Biochemist: The target is a bacterial DUF5615 domain-containing protein: MKLLFDQNLSFRLVKALQVEYPDSQHVRDVGLGEASDEAVWRYAAEHGYTVVTKDADFHQRSFLFGAPPKVVWLRCGNASTQVIETLLHRHYKDLLQFSANEEGSFLVIE

The starting binder is a nanobody, numbered sequentially along its chain: QVQLVESGGGLVQAGGSLRLSCAASGFTYSVWRMEWYRQAPGKEREGLASIDADGHGTRYADSVKGRFTISRDNAKNTVYLQMNSLKPEDTAVYYCNVLLKLSEYAKLMYWGQGTQVTVSA

This is the structural model for those sequences.
Amino acid sequence: MKLLFDQNLSFRLVKALQVEYPDSQHVRDVGLGEASDEAVWRYAAEHGYTVVTKDADFHQRSFLFGAPPKVVWLRCGNASTQVIETLLHRHYKDLLQFSANEEGSFLVIE
Amino acid sequence: QVQLVESGGGLVQAGGSLRLSCAASGFTYSVWRMEWYRQAPGKEREGLASIDADGHGTRYADSVKGRFTISRDNAKNTVYLQMNSLKPEDTAVYYCNVLLKLSEYAKLMYWGQGTQVTVSA
Repeated sequence: MKLLFDQNLSFRLVKALQVEYPDSQHVRDVGLGEASDEAVWRYAAEHGYTVVTKDADFHQRSFLFGAPPKVVWLRCGNASTQVIETLLHRHYKDLLQFSANEEGSFLVIE
Repeated sequence: QVQLVESGGGLVQAGGSLRLSCAASGFTYSVWRMEWYRQAPGKEREGLASIDADGHGTRYADSVKGRFTISRDNAKNTVYLQMNSLKPEDTAVYYCNVLLKLSEYAKLMYWGQGTQVTVSA
């Protein structure tokens, strides 16, 4: 399972999570740091990423268009990058289960 | 497979009332929460109301508080939205969703296809 972290998340998460989430990227590192949500959405769908975001902006697109891409919404407020890293480590099994779920397109973690 | 079916939409005059229904089926996970949203053309989707699985925790957006009431029938996994004192500004496609408990901290979210509500002046 490879993750695409949106602009509101730290690019440092890529390296911090590389053991459990190999081949993950940040939108900055794929040339999408200033791209629209639509462009990020299309890129994730085309390249097999699960989008990870802190806000509800992808909620609407996931609702209208479904997977791909799958979306993970972190309802963690203004949590630090370290807290977000811990959250993604802790919920690794939940994300694996979500990745294997053929009908699920949107996961909420809090 | 999870299905949500909204019904009860239609055309109504300002000041009127409608009752929306949403029936959820096709899942093995327990329901954590059901919610109503709406989306007007060219606008972002707006959360309107939510109800917890036990029926005690209801929440409302300020734009609809006092006019809209969420309720549910636990036996049928059906949620309702009673909409009173409707305004032209309430014109939108209304969507329900369900959050299914994957674990203590992770929920799967599924949406219905929506039902149109049009409020004429």

Structural biologist: All structures and outcomes here are computed, and none has been tested experimentally.

Biochemist: The first design makes Leu102Lys and Leu108Gln in the binder's CDR3. What do those leucines touch?

Structural biologist: Leu102 rests against the target's Asp94 and Gln97, and Leu108 against its Phe98 and Leu107. The design comes out behind in the prediction, with no reliable placement on the target. Losing hydrophobic contact may be the cause, but either replacement could be responsible.

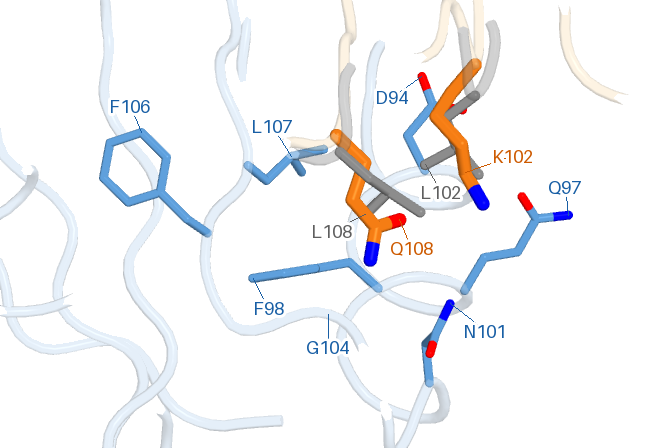
Binder replacements Leu102Lys and Leu108Gln near target Asp94, Gln97, Phe98 and Leu107, with old side chains gray, new ones orange and target residues blue. Only one of the repeated predictions is pictured each time, with dashes for its possible hydrogen bonds; only those that persist from model to model count as bonds in the text.

Biochemist: And Leu108Ser alone, at that same contact with Phe98 and Leu107?

Structural biologist: Predicted affinity falls, and the binding arrangement is uncertain. This isolates position 108: a small, polar serine probably cannot cover that greasy patch as leucine does.

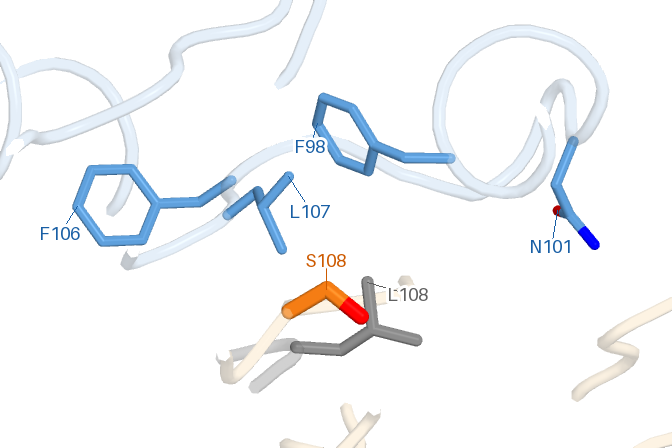
Leu108Ser beside the target's Phe98 and Leu107.

Biochemist: What about Asn97Pro, at the base of CDR3?

Structural biologist: The binder's Asn97 has no lasting contact with the target. The design comes out behind in the prediction and lacks a clear docking position. Contacts don't explain that, though proline removes a backbone NH and might distort the strand leading into the loop.

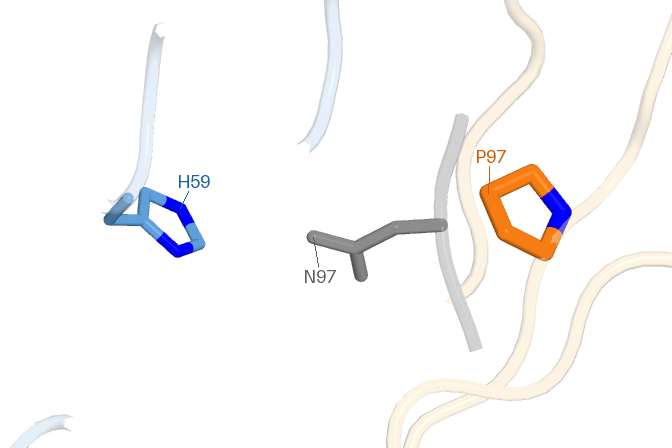
Asn97Pro, shown with the target's His59.

Biochemist: How does Leu102Glu with Leu108Gly fare?

Structural biologist: The parent, meaning the best design so far, is still the starting sequence, with these leucines against the target's Asp94, Gln97, Phe98 and Leu107. Predicted affinity falls, and no dependable complex emerges. Glycine leaves nothing to cover Phe98, and glutamate may repel Asp94.

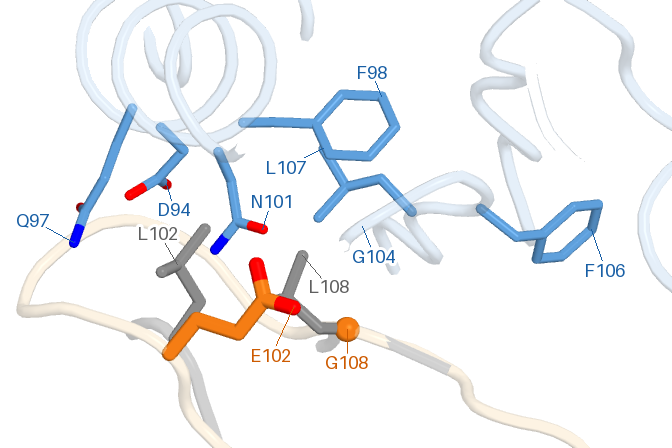
Leu102Glu and Leu108Gly overlaid on the parent's pose, near target Asp94, Gln97, Phe98 and Leu107.

Biochemist: Next are Tyr29Asn in CDR1 and Ala106Pro in CDR3.

Structural biologist: Tyr29 only grazes the target's Gln97 and Asn101, while Ala106 sits against its Asp94. The pair comes out behind in the prediction, its placement unresolved. Proline could strain a stretch whose neighbors hydrogen-bond to the target's backbone, but its effect isn't isolated.

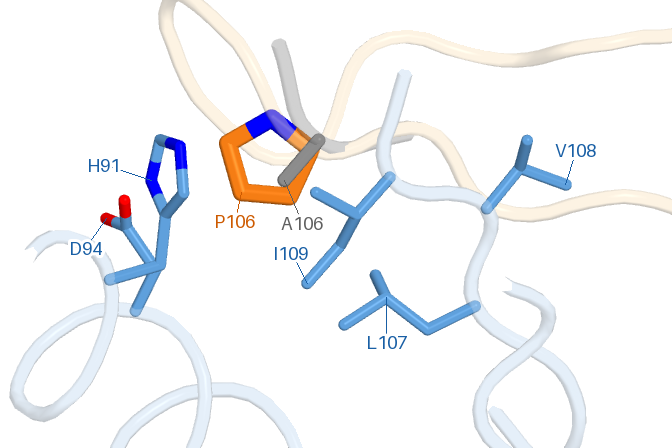
Ala106Pro near the target's His91, Asp94 and Val108.

Biochemist: What happens with Leu102Arg and Ala106Tyr?

Structural biologist: Both original residues touch the target's helical Asp94, and Leu102 also reaches Gln97. Predicted affinity falls, without a trustworthy bound structure. Arginine could in principle pair with aspartate, but two bulkier side chains may crowd the helix.

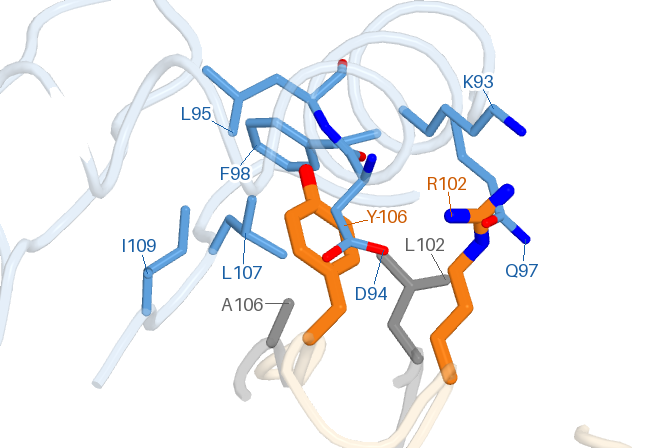
Leu102Arg and Ala106Tyr overlaid on the parent's pose, near target Asp94, Gln97 and Phe98.

Biochemist: And Tyr29Ile, Tyr105Trp and Tyr110Ser together?

Structural biologist: Tyr29 skims the target's Gln97 and Asn101. In CDR3, Tyr105 touches its His91 and Glu110, making a backbone hydrogen bond with the latter, and Tyr110 lies against Glu103 and Gly104. The design comes out behind in the prediction, with no settled position. Extra bulk at 105 or the lost ring at 110 could each contribute.

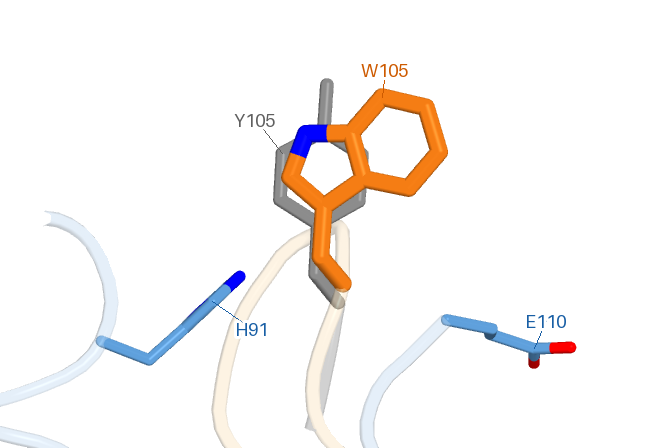
Tyr105Trp beside the target's His91 and Glu110.

Biochemist: What about Leu102Asp with Leu108Gln?

Structural biologist: These again remove the leucines facing the target's Asp94 and Gln97, and its Phe98 and Leu107. Predicted affinity falls, and the docking stays uncertain. Positive and negative charges at 102 fare alike alongside Gln108, which suggests the shared loss of Leu108 matters.

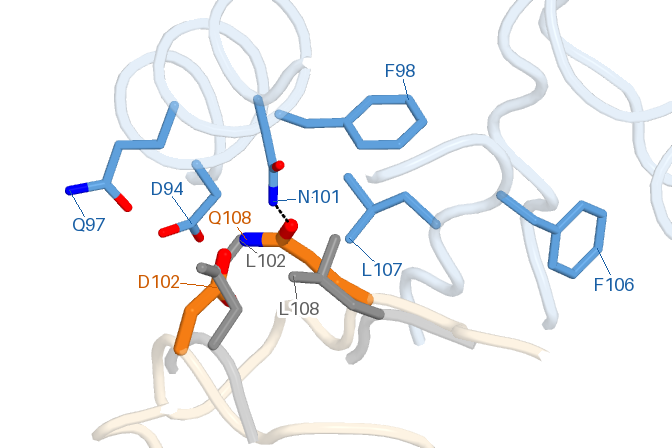
Leu102Asp and Leu108Gln near target Asp94, Gln97, Phe98 and Leu107.

Biochemist: Then there is Ser103Thr, in CDR3.

Structural biologist: Ser103 hydrogen-bonds to the target's Asp94. This design comes out ahead in the prediction and becomes the parent. Threonine keeps the bond and adds close contact with Asp94, plausibly through its methyl group.

The wider interface shifts too, which may contribute. Binder Tyr29 gains a hydrogen bond to target Asn101, while binder Arg33 and Glu35 form salt bridges with Glu110 and Arg75, respectively. Binder Tyr37, Tyr95 and Leu102 lose their respective contacts with His59, Phe63 and Asp94.

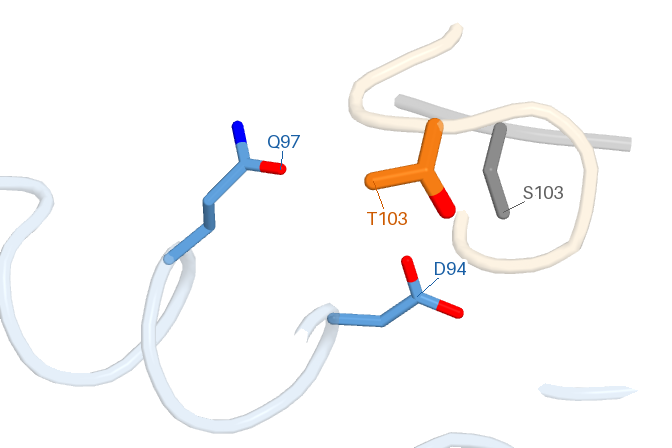
Ser103Thr beside the target's Asp94 and Gln97.

Biochemist: On that parent, what do Thr103Ala and Ala106Pro do?

Structural biologist: Thr103 bonds to the target's Asp94, and Ala106 touches its Asp94 and Leu107. Predicted affinity falls sharply, with no convincing complex. Alanine lacks the hydrogen-bonding hydroxyl, and proline may again constrain the loop; their effects can't be separated.

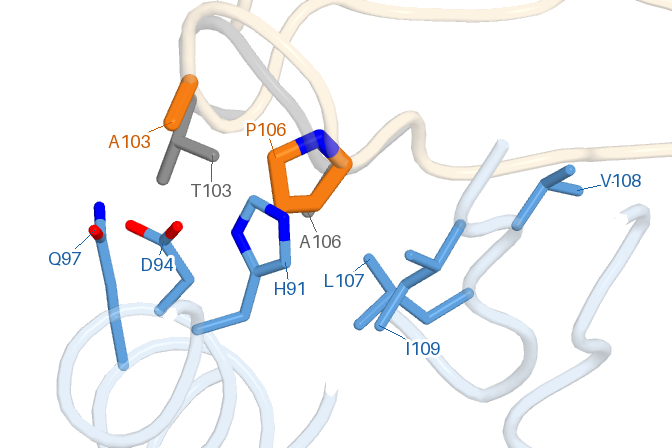
Thr103Ala and Ala106Pro near target Asp94, Gln97 and Leu107.

Biochemist: How about Tyr105Ser, Lys107Trp and Leu108Gln?

Structural biologist: In this parent, Tyr105 leans on the target's His91, Lys107 makes a backbone hydrogen bond with its Val108, and Leu108 touches Phe98 and Gly104. The design comes out far behind in the prediction and cannot be placed reliably. Losing Leu108 is a likely contributor, and tryptophan might crowd the paired backbones.

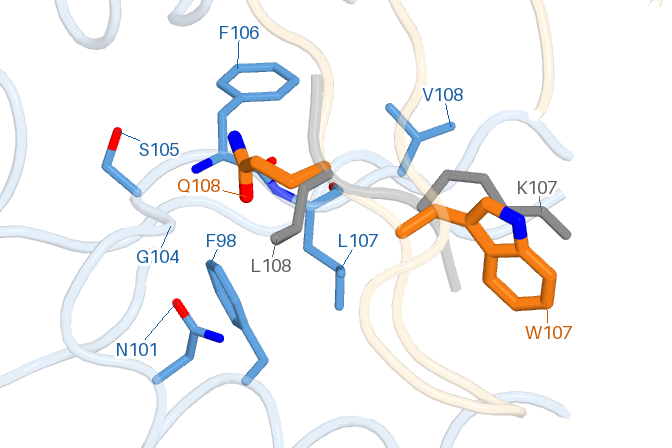
Lys107Trp and Leu108Gln overlaid on the parent's pose, near target Phe98, Leu107 and Val108.

Biochemist: And Tyr105Gly with Lys107Gly?

Structural biologist: Those replace the ring against the target's His91 and the residue backbone-bonded to its Val108. Predicted affinity rises greatly, making this the new parent. Gly107 keeps the Val108 bond, and Gly105 makes a backbone hydrogen bond with Glu110, as the starting tyrosine does.

Backbone bonds need no side chain, and glycine's small size and flexibility may let the loop fit the target's strand better, though neither replacement earns the credit alone. The gain comes despite binder Leu102 losing touch with Phe98, Ala106 losing Leu107, and binder Glu44 approaching the similarly charged target Asp57.

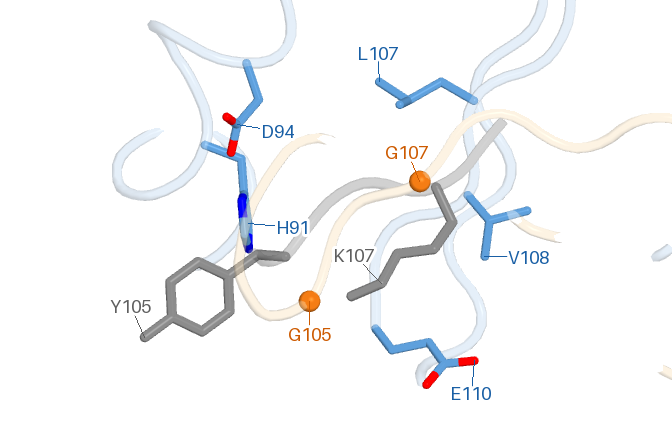
Tyr105Gly and Lys107Gly near target His91, Val108 and Glu110.

Biochemist: What follows from Gly26Thr, Gly105Tyr and Gly107Ile?

Structural biologist: Gly26, in CDR1, has no consistent target contact, while the other two glycines bond to the backbone of the target's Glu110 and Val108. The design comes out far behind in the prediction, with its orientation unclear. Bulk along the strand may hinder pairing, although Tyr105 is accommodated in earlier parents and Thr26 could also matter.

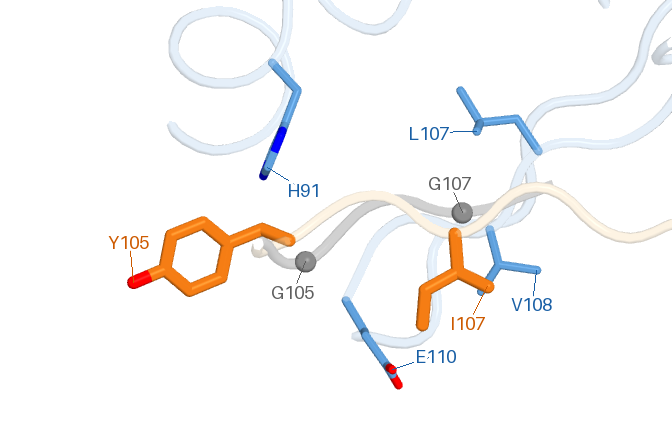
Gly105Tyr and Gly107Ile near target His91, Val108 and Glu110.

Biochemist: What about Thr103Ser with Met109Pro, both in CDR3?

Structural biologist: Here Thr103 rests against the target's Asp94. Met109 touches its Trp73, Phe106 and Val108, and hydrogen-bonds to the Phe106 backbone. Predicted affinity falls.

Ser103 hydrogen-bonds to Asp94 and binder Trp32 gains contact with Val108, but Pro109 retains only a touch on Phe106, without the backbone bond. Proline is the likelier cause, since it lacks both a backbone NH and methionine's hydrophobic reach.

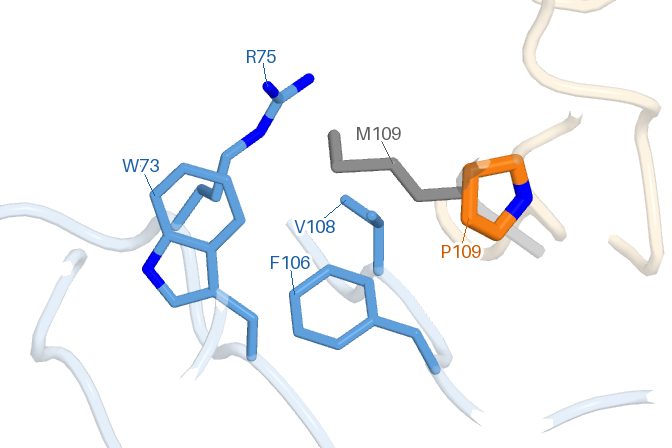
Met109Pro near the target's Trp73, Phe106 and Val108.

Biochemist: And Tyr29Asp in CDR1 with Glu104Asp in CDR3?

Structural biologist: Tyr29 brushes the target's Gln97 and Asn101, and Glu104 just reaches its His91. The design comes out about level in the prediction, so the parent stays. Asp29 has no stable contact, Asp104 still skims His91, and binder Leu108 gains contact with target Leu107. Both original side chains probably contribute little here.

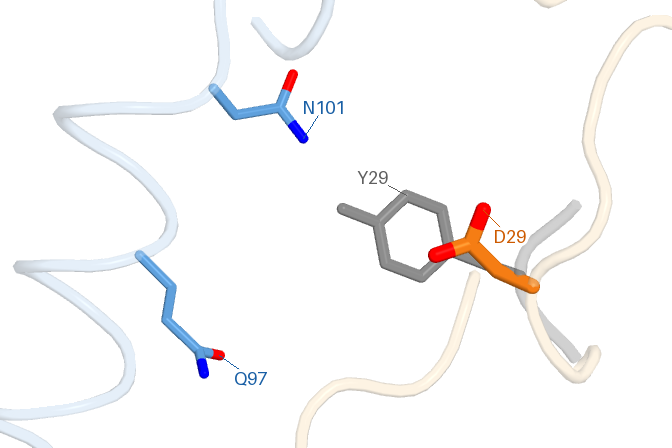
Tyr29Asp near the target's Gln97 and Asn101.

Biochemist: How do Tyr29Arg, Leu48Val and Thr103Ser fare together?

Structural biologist: Tyr29 has its faint contact with the target's Gln97 and Asn101, framework Leu48 has no regular partner on the target, and Thr103 touches Asp94. The design comes out ahead in the prediction, and all three replacements are kept.

Arg29 lies against the target's Glu103 and forms a salt bridge with it, Ser103 hydrogen-bonds to Asp94, and Val48 still makes no lasting contact. Binder Tyr37 also gains a hydrogen bond to Arg75, and Leu108 reaches Glu103. The new charge pair is a plausible reason, but no design isolates it.

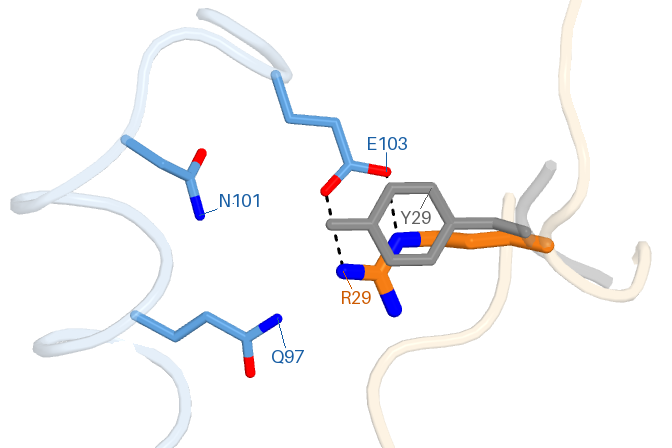
Tyr29Arg near the target's Gln97, Asn101 and Glu103.

Biochemist: Which design is best overall?

Structural biologist: That last one, whose predicted affinity is far above the start's, with a confidently modelled interface. It carries Tyr29Arg, Leu48Val, Tyr105Gly and Lys107Gly, with position 103 back to serine.

Its sequence is: QVQLVESGGGLVQAGGSLRLSCAASGFTRSVWRMEWYRQAPGKEREGVASIDADGHGTRYADSVKGRFTISRDNAKNTVYLQMNSLKPEDTAVYYCNVLLKLSEGAGLMYWGQGTQVTVSA

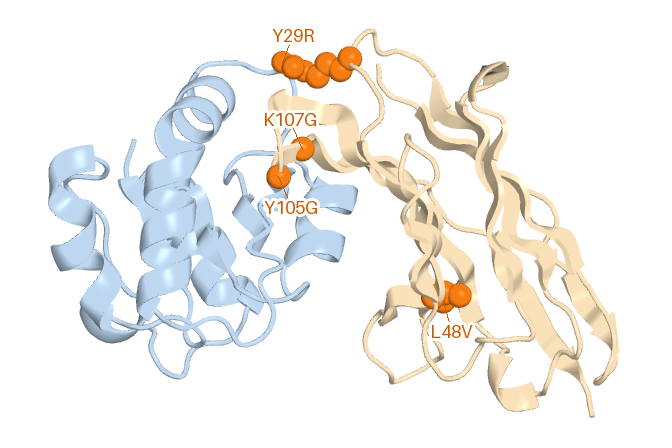
The whole final complex, with the target pale blue, the binder pale orange and side chains that differ from the start as orange spheres.

Biochemist: So what does this target want from a binder?

Structural biologist: The predictions favor a CDR3 running along the target's strand, with binder positions 105, 107 and 109 backbone-bonded to Glu110, Val108 and Phe106. They favor glycines together at 105 and 107, and hydrophobic side chains next to them: Leu108 against Phe98, and Met109 against Trp73, Phe106 and Val108. Facing Asp94, they favor serine or threonine at 103, alongside Leu102 and a small Ala106, though those two are never changed alone.

Around this core, binder Arg29, Arg33 and Glu35 pair with target Glu103, Glu110 and Arg75, respectively, although Arg33 also sits near the like-charged Arg75. Binder Tyr110 holds Glu103 and Gly104, while framework Tyr37 meets Trp73 and Arg75, Arg45 meets His59, and Trp111 covers His59 and Phe63.

The clearest things to avoid are a small polar residue at 108 and proline at 97. On evidence from combined replacements only, the predictions also disfavor glutamine or glycine at 108, charge at 102, proline at 106 or 109, and bulky side chains at 105 through 107.